How does a binder grip a helical surface where greasy and aromatic side chains lie among charges of both signs? It must cover the former without stranding the latter away from water. Here that surface belongs to a DUF1722 domain-containing protein from Bacillaceae, and the binder is a nanobody.

Target: MKKETELLWASEKYSVMAKGYNFYKDIQGKMREARSAEDYYEIQRLIADYKQKPYDKKALINTLEHVWGYFKKEAEENDKKHFFSLLNELKELEVVEMDDIPYEMKLFLHYLLQKYPSDFLNQSTFIKK

Starting binder: EVQLVESGGGLVQPGGSLRLSCAASDYTSSILVMGWYRQAPGKGREFVAAIFRSGYTDYADSVKGRFTISRDNSKNTVYLQMNSLRAEDTAVYYCAAMTYEVLVFGYWGQGTQVTVSS

Folding the sequences together gives this model.
Amino acid sequence: MKKETELLWASEKYSVMAKGYNFYKDIQGKMREARSAEDYYEIQRLIADYKQKPYDKKALINTLEHVWGYFKKEAEENDKKHFFSLLNELKELEVVEMDDIPYEMKLFLHYLLQKYPSDFLNQSTFIKK
Amino acid sequence: EVQLVESGGGLVQPGGSLRLSCAASDYTSSILVMGWYRQAPGKGREFVAAIFRSGYTDYADSVKGRFTISRDNSKNTVYLQMNSLRAEDTAVYYCAAMTYEVLVFGYWGQGTQVTVSS
């Protein structure tokens, strides 16, 4: 039960973070304190519940910056300029919530992941879904 | 299913030029990124250049300033203009495509040989 929940959380943490940083912190704290099978079942239920929420724009921007961290040491200047150009376009949208990551950003993240592979990001539902 | 056919390879002297073409069978908007990779004998495939449907382009450091990728979106055709060719550019050049449905470079051509030799 513990191992299954840890694998689930690793794959879902950025999906949850993009919905709200407070939701991410809630799960993170519960993972730290979890001991019983019932604790782990509750965490799995909360992850599912938080994933159903729309993206919060501020949380999504923060999450994208975290994901960029996986690329920044190896990324060329052209990659950096394009990523932040797309991020700035998102910042300028006059919305609070979103149903999905902007398509051009999603496409570019997939491109970057092929150029600079990351085992962690390859398992992340935030990018793969 | 996307099929890719490369053309334009050949034998050229150092400092010469070649223009590669890659025609895609799928005329729909499903192709989002087209790119070129190359493989020299005994080496792995290496990235050369890519062009997004949006117009964003990317190049390997080894070809920047010498190679230019361009795309005719109306024909789903990509071109690689290769100038100032060097012996180390000798390789089989492969066209590749990333589609809306797959979002990885999952479609590859059979390759076209480029040989730079005196």
């Amino acid at each position: 039960m513990k191992k299954e929940t840890e694998l689930l959380w690793a794959s879902e943490k950025y999906s949850v973070m993009a919905k709200g940083y407070n939701f991410y912190k809630d799960i993170q704290g519960k993972m730290r304190e979890a001991r019983s099978a019932e604790d782990y079942y509750e965490i799995q239920r909360l992850i599912a519940d938080y994933k159903q929420k729309p993206y919060d724009k501020k949380a999504l921007i923060n999450t994208l910056e975290h994901v960029w961290g996986y690329f920044k040491k190896e990324a060329e200047e052209n990659d950096k300029k394009h990523f932040f150009s797309l991020l700035n376009e998102l910042k300028e949208l006059e919305v609070v919530e979103m149903d999905d990551i902007p398509y051009e950003m999603k496409l570019f993240l997939h491109y970057l992941l092929q150029k600079y592979p990351s085992d962690f990001l390859n398992q992340s539902t935030f990018i793969k879904k | 299913e996307v099929q890719l056919v490369e053309s334009g390879g050949g034998l050229v002297q150092p400092g010469g030029s070649l223009r590669l073409s890659c025609a895609a069978s799928d005329y729909t908007s499903s192709i989002l990124v087209m790119g070129w990779y190359r493989q020299a004998p005994g080496k792995g495939r290496e990235f050369v250049a890519a062009i997004f449907r949006s117009g964003y382009t990317d190049y390997a450091d080894s070809v920047k300033g010498r190679f230019t990728i361009s795309r005719d979106n109306s024909k789903n055709t990509v071109y690689l203009q290769m100038n100032s060719l060097r012996a180390e550019d000798t390789a089989v050049y492969y066209c590749a495509a990333m589609t809306y449905e797959v979002l990885v470079f999952g479609y590859w051509g059979q390759g076209t040989q480029v040989t730079v030799s005196s």

All structures and outcomes here are predicted by computation; none is measured. Numbering runs sequentially along each chain, not by an antibody scheme. Each variant is built from, and compared with, the best design so far, the incumbent. Swapped residues are always the binder's, and the partners they touch are the target's.

Q: Met98 in CDR3 rests on target Tyr111, and Tyr100 on target Tyr103. Is the M98I, Y100K variant an improvement?

A: Yes, a predicted improvement, and it becomes the incumbent. Ile98 only grazes Leu107, while Lys100 keeps the contact with Tyr103. These contacts do not explain the gain, and neither swap can claim it alone.

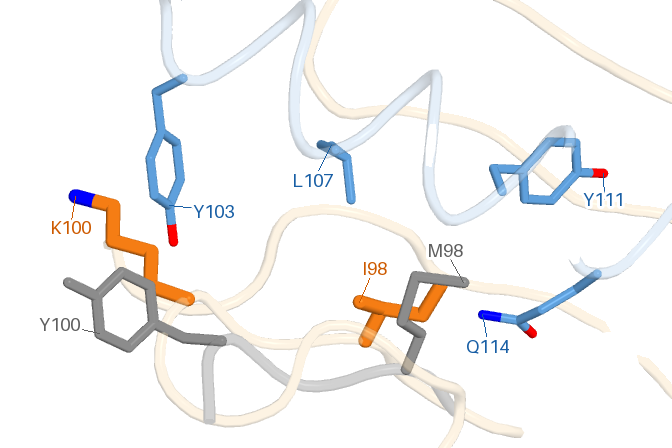
M98I and Y100K, old side chains gray and new ones orange, with target Tyr103, Leu107, Tyr111 and Gln114 in blue. Each close-up shows one of several predicted models, with close polar atoms joined by dashes; the text follows the consensus of the predictions, so the two can differ.

Q: In CDR2, Phe52 covers Leu107, Phe108 and Tyr111; Tyr56 lies against Asn78, His82 and Phe108 and hydrogen-bonds to Asp79. What is the effect of F52L with Y56F?

A: Strongly unfavourable: predicted binding suffers badly. No reliable pose emerges. Losing the ring at 52, the hydroxyl at 56, or both may be responsible.

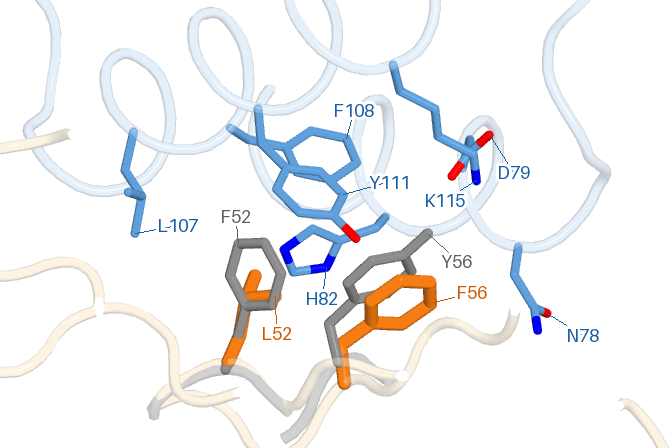
F52L and Y56F overlaid on the earlier pose, with target Asp79, His82, Leu107, Phe108 and Tyr111.

Q: Val33 in CDR1 touches Leu107. How does V33K rate?

A: Harmful, by prediction. Lys33 still reaches Leu107, but binder Asp58 loses its hydrogen bond to target Tyr111. A charge probably sits poorly beside this greasy patch.

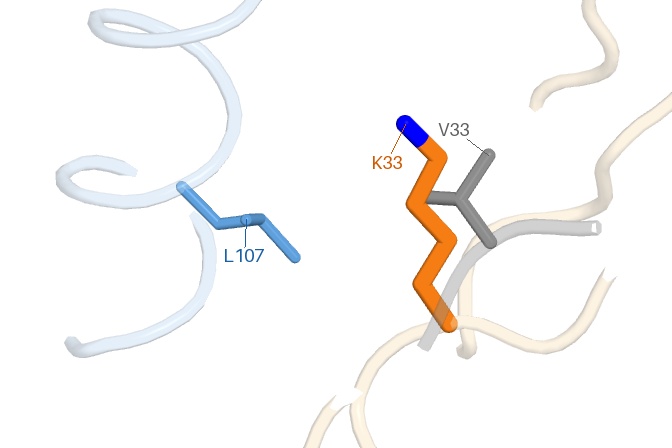
V33K beside target Leu107.

Q: In CDR3, Leu103 meets Lys106 and His110, and Phe105 meets Tyr111. Should the L103V, F105T variant bind worse than the incumbent?

A: No, it is expected to bind about the same, and the incumbent stays. The pose shifts, leaving both smaller residues with only glancing contacts. Binder Tyr56 loses Asn78, Asp79 and Phe108, while binder Tyr37 gains Gln114 and Lys115, perhaps an even trade.

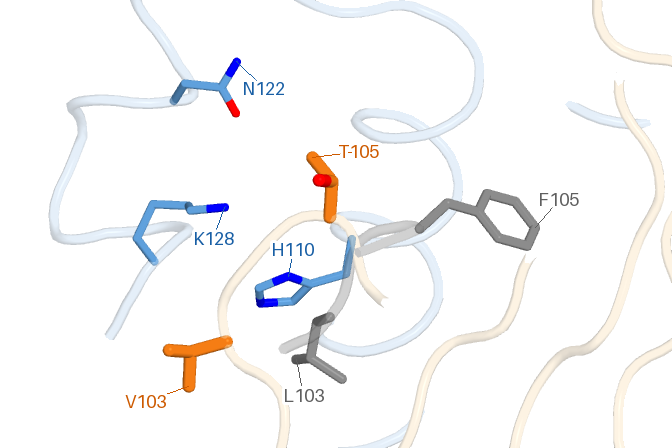
L103V and F105T, the old binder overlaid on the new pose, with target His110, Asn122 and Lys128.

Q: Ser54 in CDR2 brushes His82 and Glu104, and Leu103 leans on Lys106 and His110. Is S54D with L103Q an improvement?

A: No, the prediction is a large step backward, with no dependable pose. Aspartate may repel Glu104, and glutamine may spoil a nonpolar contact; the two cannot be separated here.

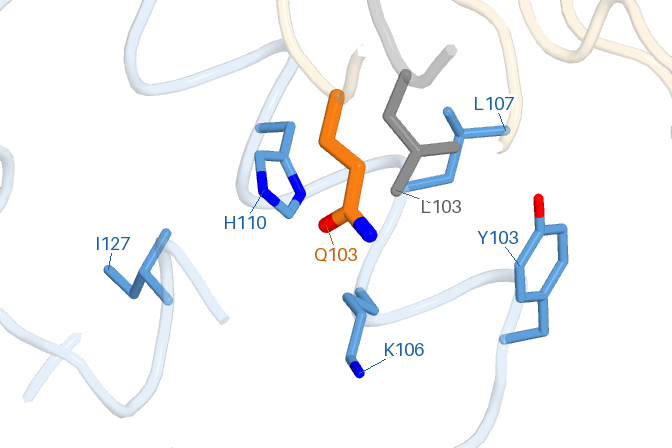
L103Q with target Tyr103, Lys106, Leu107 and His110.

Q: Gly106 in CDR3 makes no lasting target contact. How would you characterise G106N?

A: Favourable: modelled binding improves, and the swap is kept. Asn106 has no lasting contact either, though binder Tyr56 now reaches Tyr111. The effect may be indirect, since replacing glycine restricts a loop's backbone.

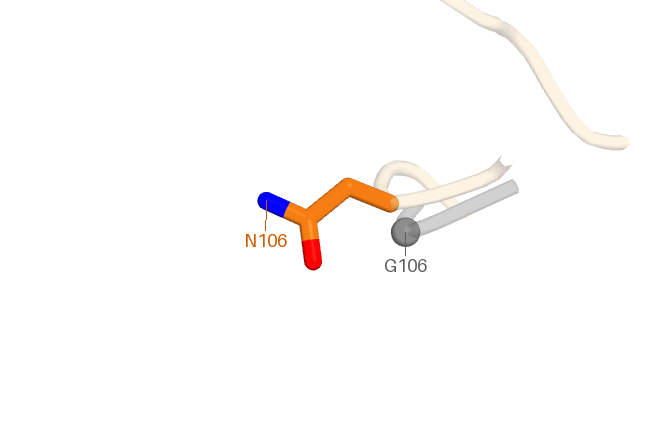
G106N, with no target residue near enough to draw.

Q: Val104 in CDR3 sits against Gln114. How does V104F rate?

A: Most likely harmful, the prediction says. Phe104 merely skims Gln114, suggesting that the larger ring cannot settle where valine does.

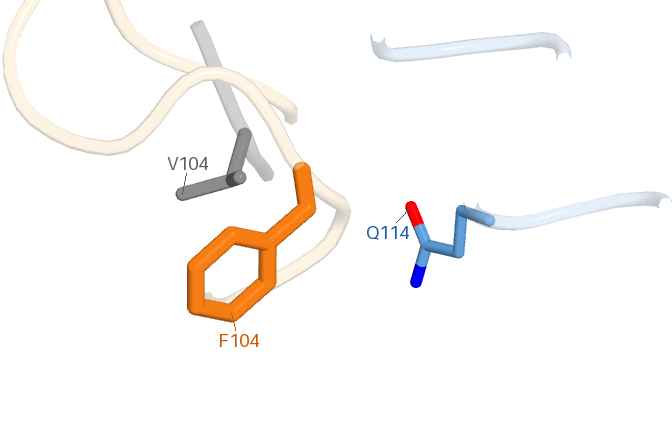
V104F beside target Gln114.

Q: Ile98 lightly touches Leu107. Should the I98Y variant bind worse than the incumbent?

A: Yes, it is predicted to bind far worse, and it cannot be placed with confidence. Methionine and isoleucine both fit here, so a bulky, rigid ring may crowd the interface.

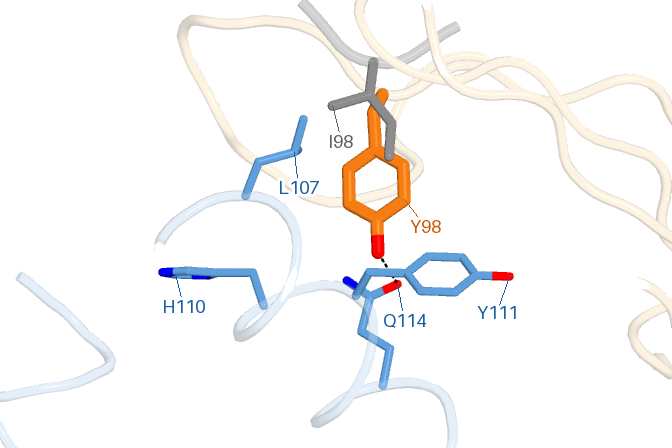
I98Y with target Leu107, His110, Tyr111 and Gln114.

Q: Leu32 in CDR1 contacts Tyr103 and Leu107, while Val102 in CDR3 has no regular partner. Is L32R with V102G an improvement?

A: Yes, a computed improvement, and both swaps are carried forward. Arg32 keeps Tyr103 and forms a salt bridge with Glu104. The backbones of binder Gly102 and Thr99 now hydrogen-bond to target Tyr103. Charge pairing and a more pliable loop could each contribute.

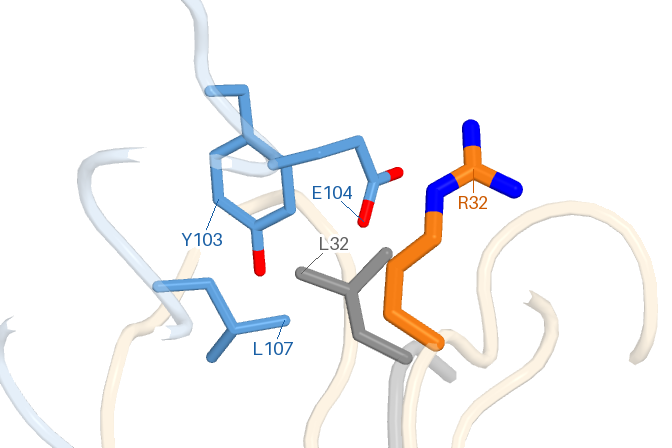
L32R with target Tyr103, Glu104 and Leu107.

Q: Tyr56 now nestles among Asn78, Asp79, His82, Phe108 and Tyr111, hydrogen-bonding to Asp79 and Lys115; Ile98 rests on Leu107. What is the effect of Y56R with I98R?

A: Very unfavourable: predicted binding falls steeply, and no convincing pose remains. Either arginine might force a charge into a largely nonpolar contact.

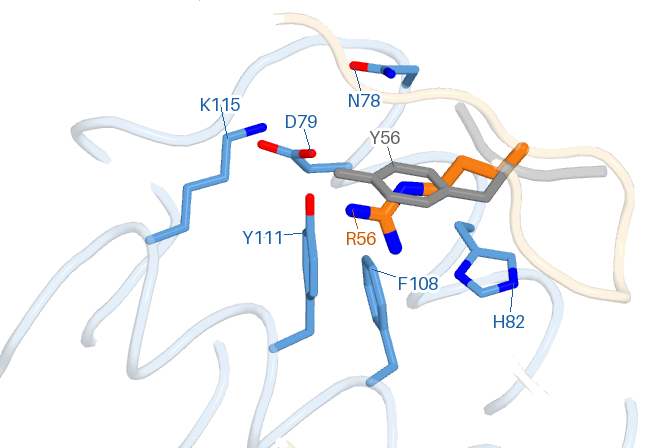
Y56R overlaid on the earlier pose, with target Asp79, His82, Phe108, Tyr111 and Lys115.

Q: Binder Leu103 now spans target Tyr103, Lys106, Leu107 and His110. How does L103E rate?

A: Harmful, as modelled. Glu103 retains only His110 of these and adds a backbone hydrogen bond to Gln114. Binder Thr99 and Gly102 lose their bonds to Tyr103, and Ile98 leaves Leu107. Despite the nearby lysine, this spot seems to prefer hydrocarbon to an opposite charge.

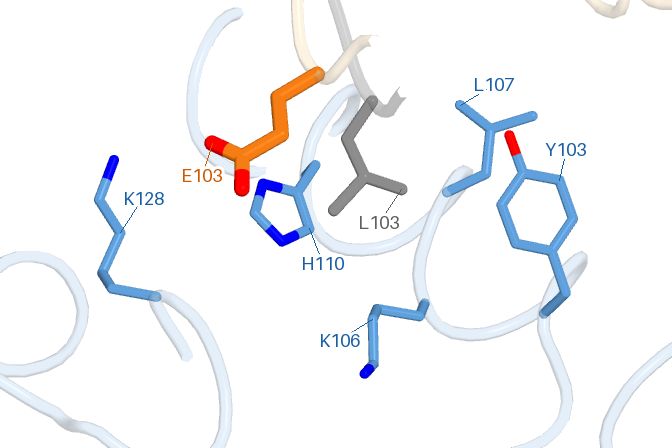
L103E with target Tyr103, Lys106, Leu107 and His110.

Q: Arg32 touches Tyr103 and pairs with Glu104; Tyr56 sits among aromatic rings, bonded to Asp79 and Lys115. Should R32Y with Y56L bind worse?

A: Yes, far worse by prediction, with no trustworthy pose. The variant gives up a salt bridge, as well as the ring and hydroxyl at 56, and any of these could matter.

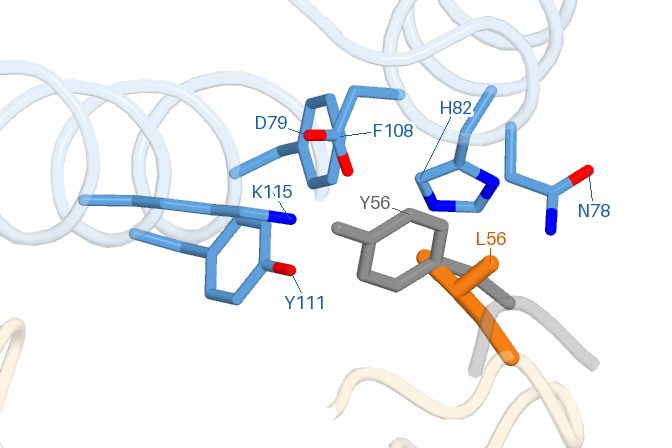
Y56L with target Asn78, Asp79, His82, Phe108, Tyr111 and Lys115.

Q: Asp58 in CDR2 hydrogen-bonds to Tyr111 and pairs with Lys115, although like-charged Glu76 is close. Val104 now lacks a steady partner. Is D58M with V104N an improvement?

A: No, it is predicted to be a major step backward. Met58 lies on Leu107 and Tyr111, and Asn104 on Tyr103. Binder Phe52 loses Tyr111, and Tyr56 its bond to Lys115. The new greasy contact may be a poor substitute for the polar network, though Asn104 could share the blame.

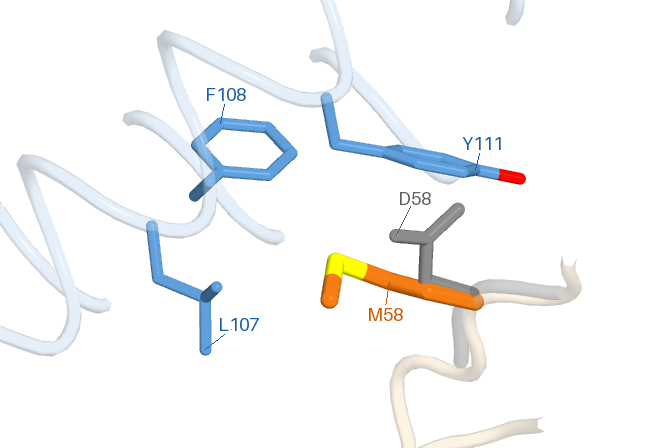
D58M, the old binder overlaid on the new pose, with target Leu107, Phe108 and Tyr111.

Q: Ser54 now hydrogen-bonds to His82, and Leu103 covers Tyr103, Lys106, Leu107 and His110. How would you characterise S54P with L103M?

A: Sharply unfavourable for computed binding. The pose shifts: Pro54 touches His82 without the hydrogen bond, and Met103 moves to Leu93 and Pro102, bonding backbone to backbone with Tyr103. Binder Phe52 loses Tyr111. Either swap might unseat the binder.

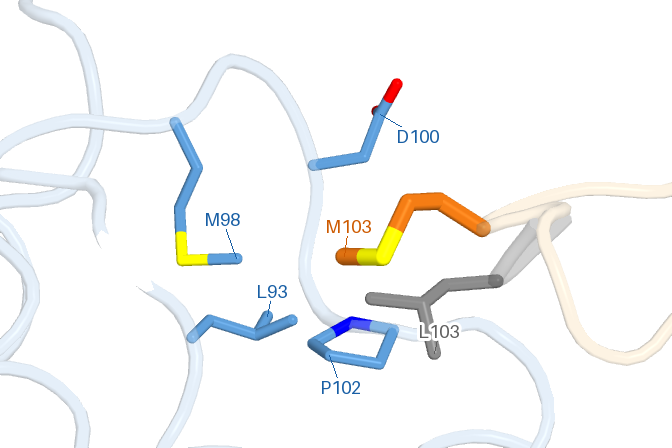
L103M, the old binder overlaid on the new pose, with target Leu93, Met98, Asp100 and Pro102.

Q: Val33 touches Leu107, and Asp58 holds Tyr111 and Lys115. How does V33P with D58G rate?

A: Very harmful, according to the prediction. Pro33 keeps Leu107, but Gly58 scarcely reaches Glu76 and Tyr111, and binder Tyr56 again loses its bond to Lys115. Removing the carboxylate is a plausible cause, though proline may contribute.

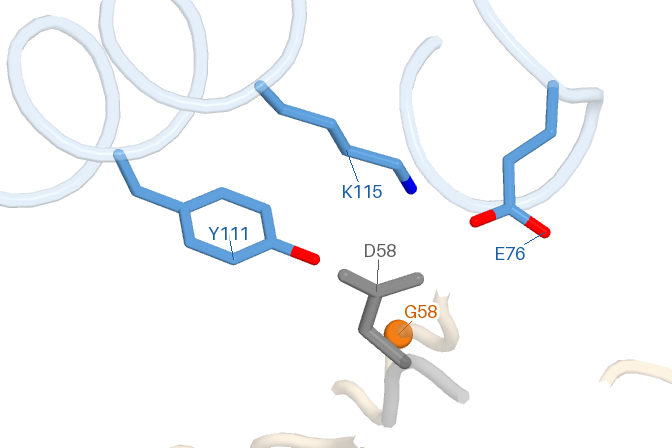
D58G with target Glu76, Tyr111 and Lys115.

Q: Leu103 lies across Tyr103, Lys106, Leu107 and His110. Should the L103P variant bind worse than the incumbent?

A: Yes, weaker binding is expected. Pro103 keeps only His110, and binder Gly102 loses its backbone bond to Tyr103. Proline probably lacks leucine's reach and constrains the loop.

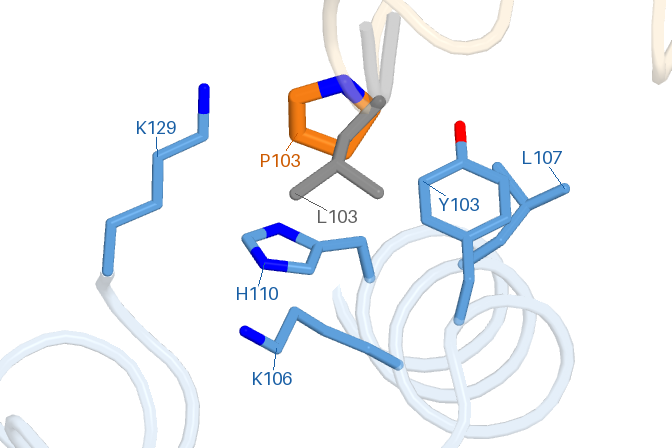
L103P with target Tyr103, Lys106, Leu107 and His110.

The best design overall carries L32R, M98I, Y100K, V102G and G106N. It is predicted to bind far better than the start, through a confidently modelled interface.

Final binder: EVQLVESGGGLVQPGGSLRLSCAASDYTSSIRVMGWYRQAPGKGREFVAAIFRSGYTDYADSVKGRFTISRDNSKNTVYLQMNSLRAEDTAVYYCAAITKEGLVFNYWGQGTQVTVSS

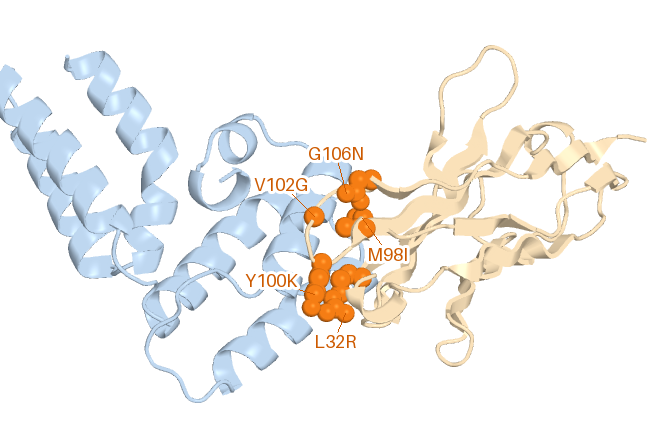
The final complex, target pale blue and binder pale orange, with side chains that differ from the start as orange spheres.

The predictions favour a binder that covers target Leu107, Phe108 and Tyr111 with aromatic Phe52, supported at Leu107 by aliphatic Val33, Ile98 and Leu103. Beside that patch they favour binder Tyr56, supplying both a ring and hydrogen bonds, and matched polar partners: Asp58 for target Tyr111 and Lys115, Ser54 for His82, and Arg32 for Glu104. Glycine at binder position 102 accompanies useful-looking backbone bonds to target Tyr103. The evidence for positions 32, 52, 54, 56, 58 and 102 comes only from paired swaps.

The predictions disfavour lysine at binder position 33, aromatic bulk at 98 or 104, glutamate or proline at 103, and every tested pair of swaps that alters CDR2.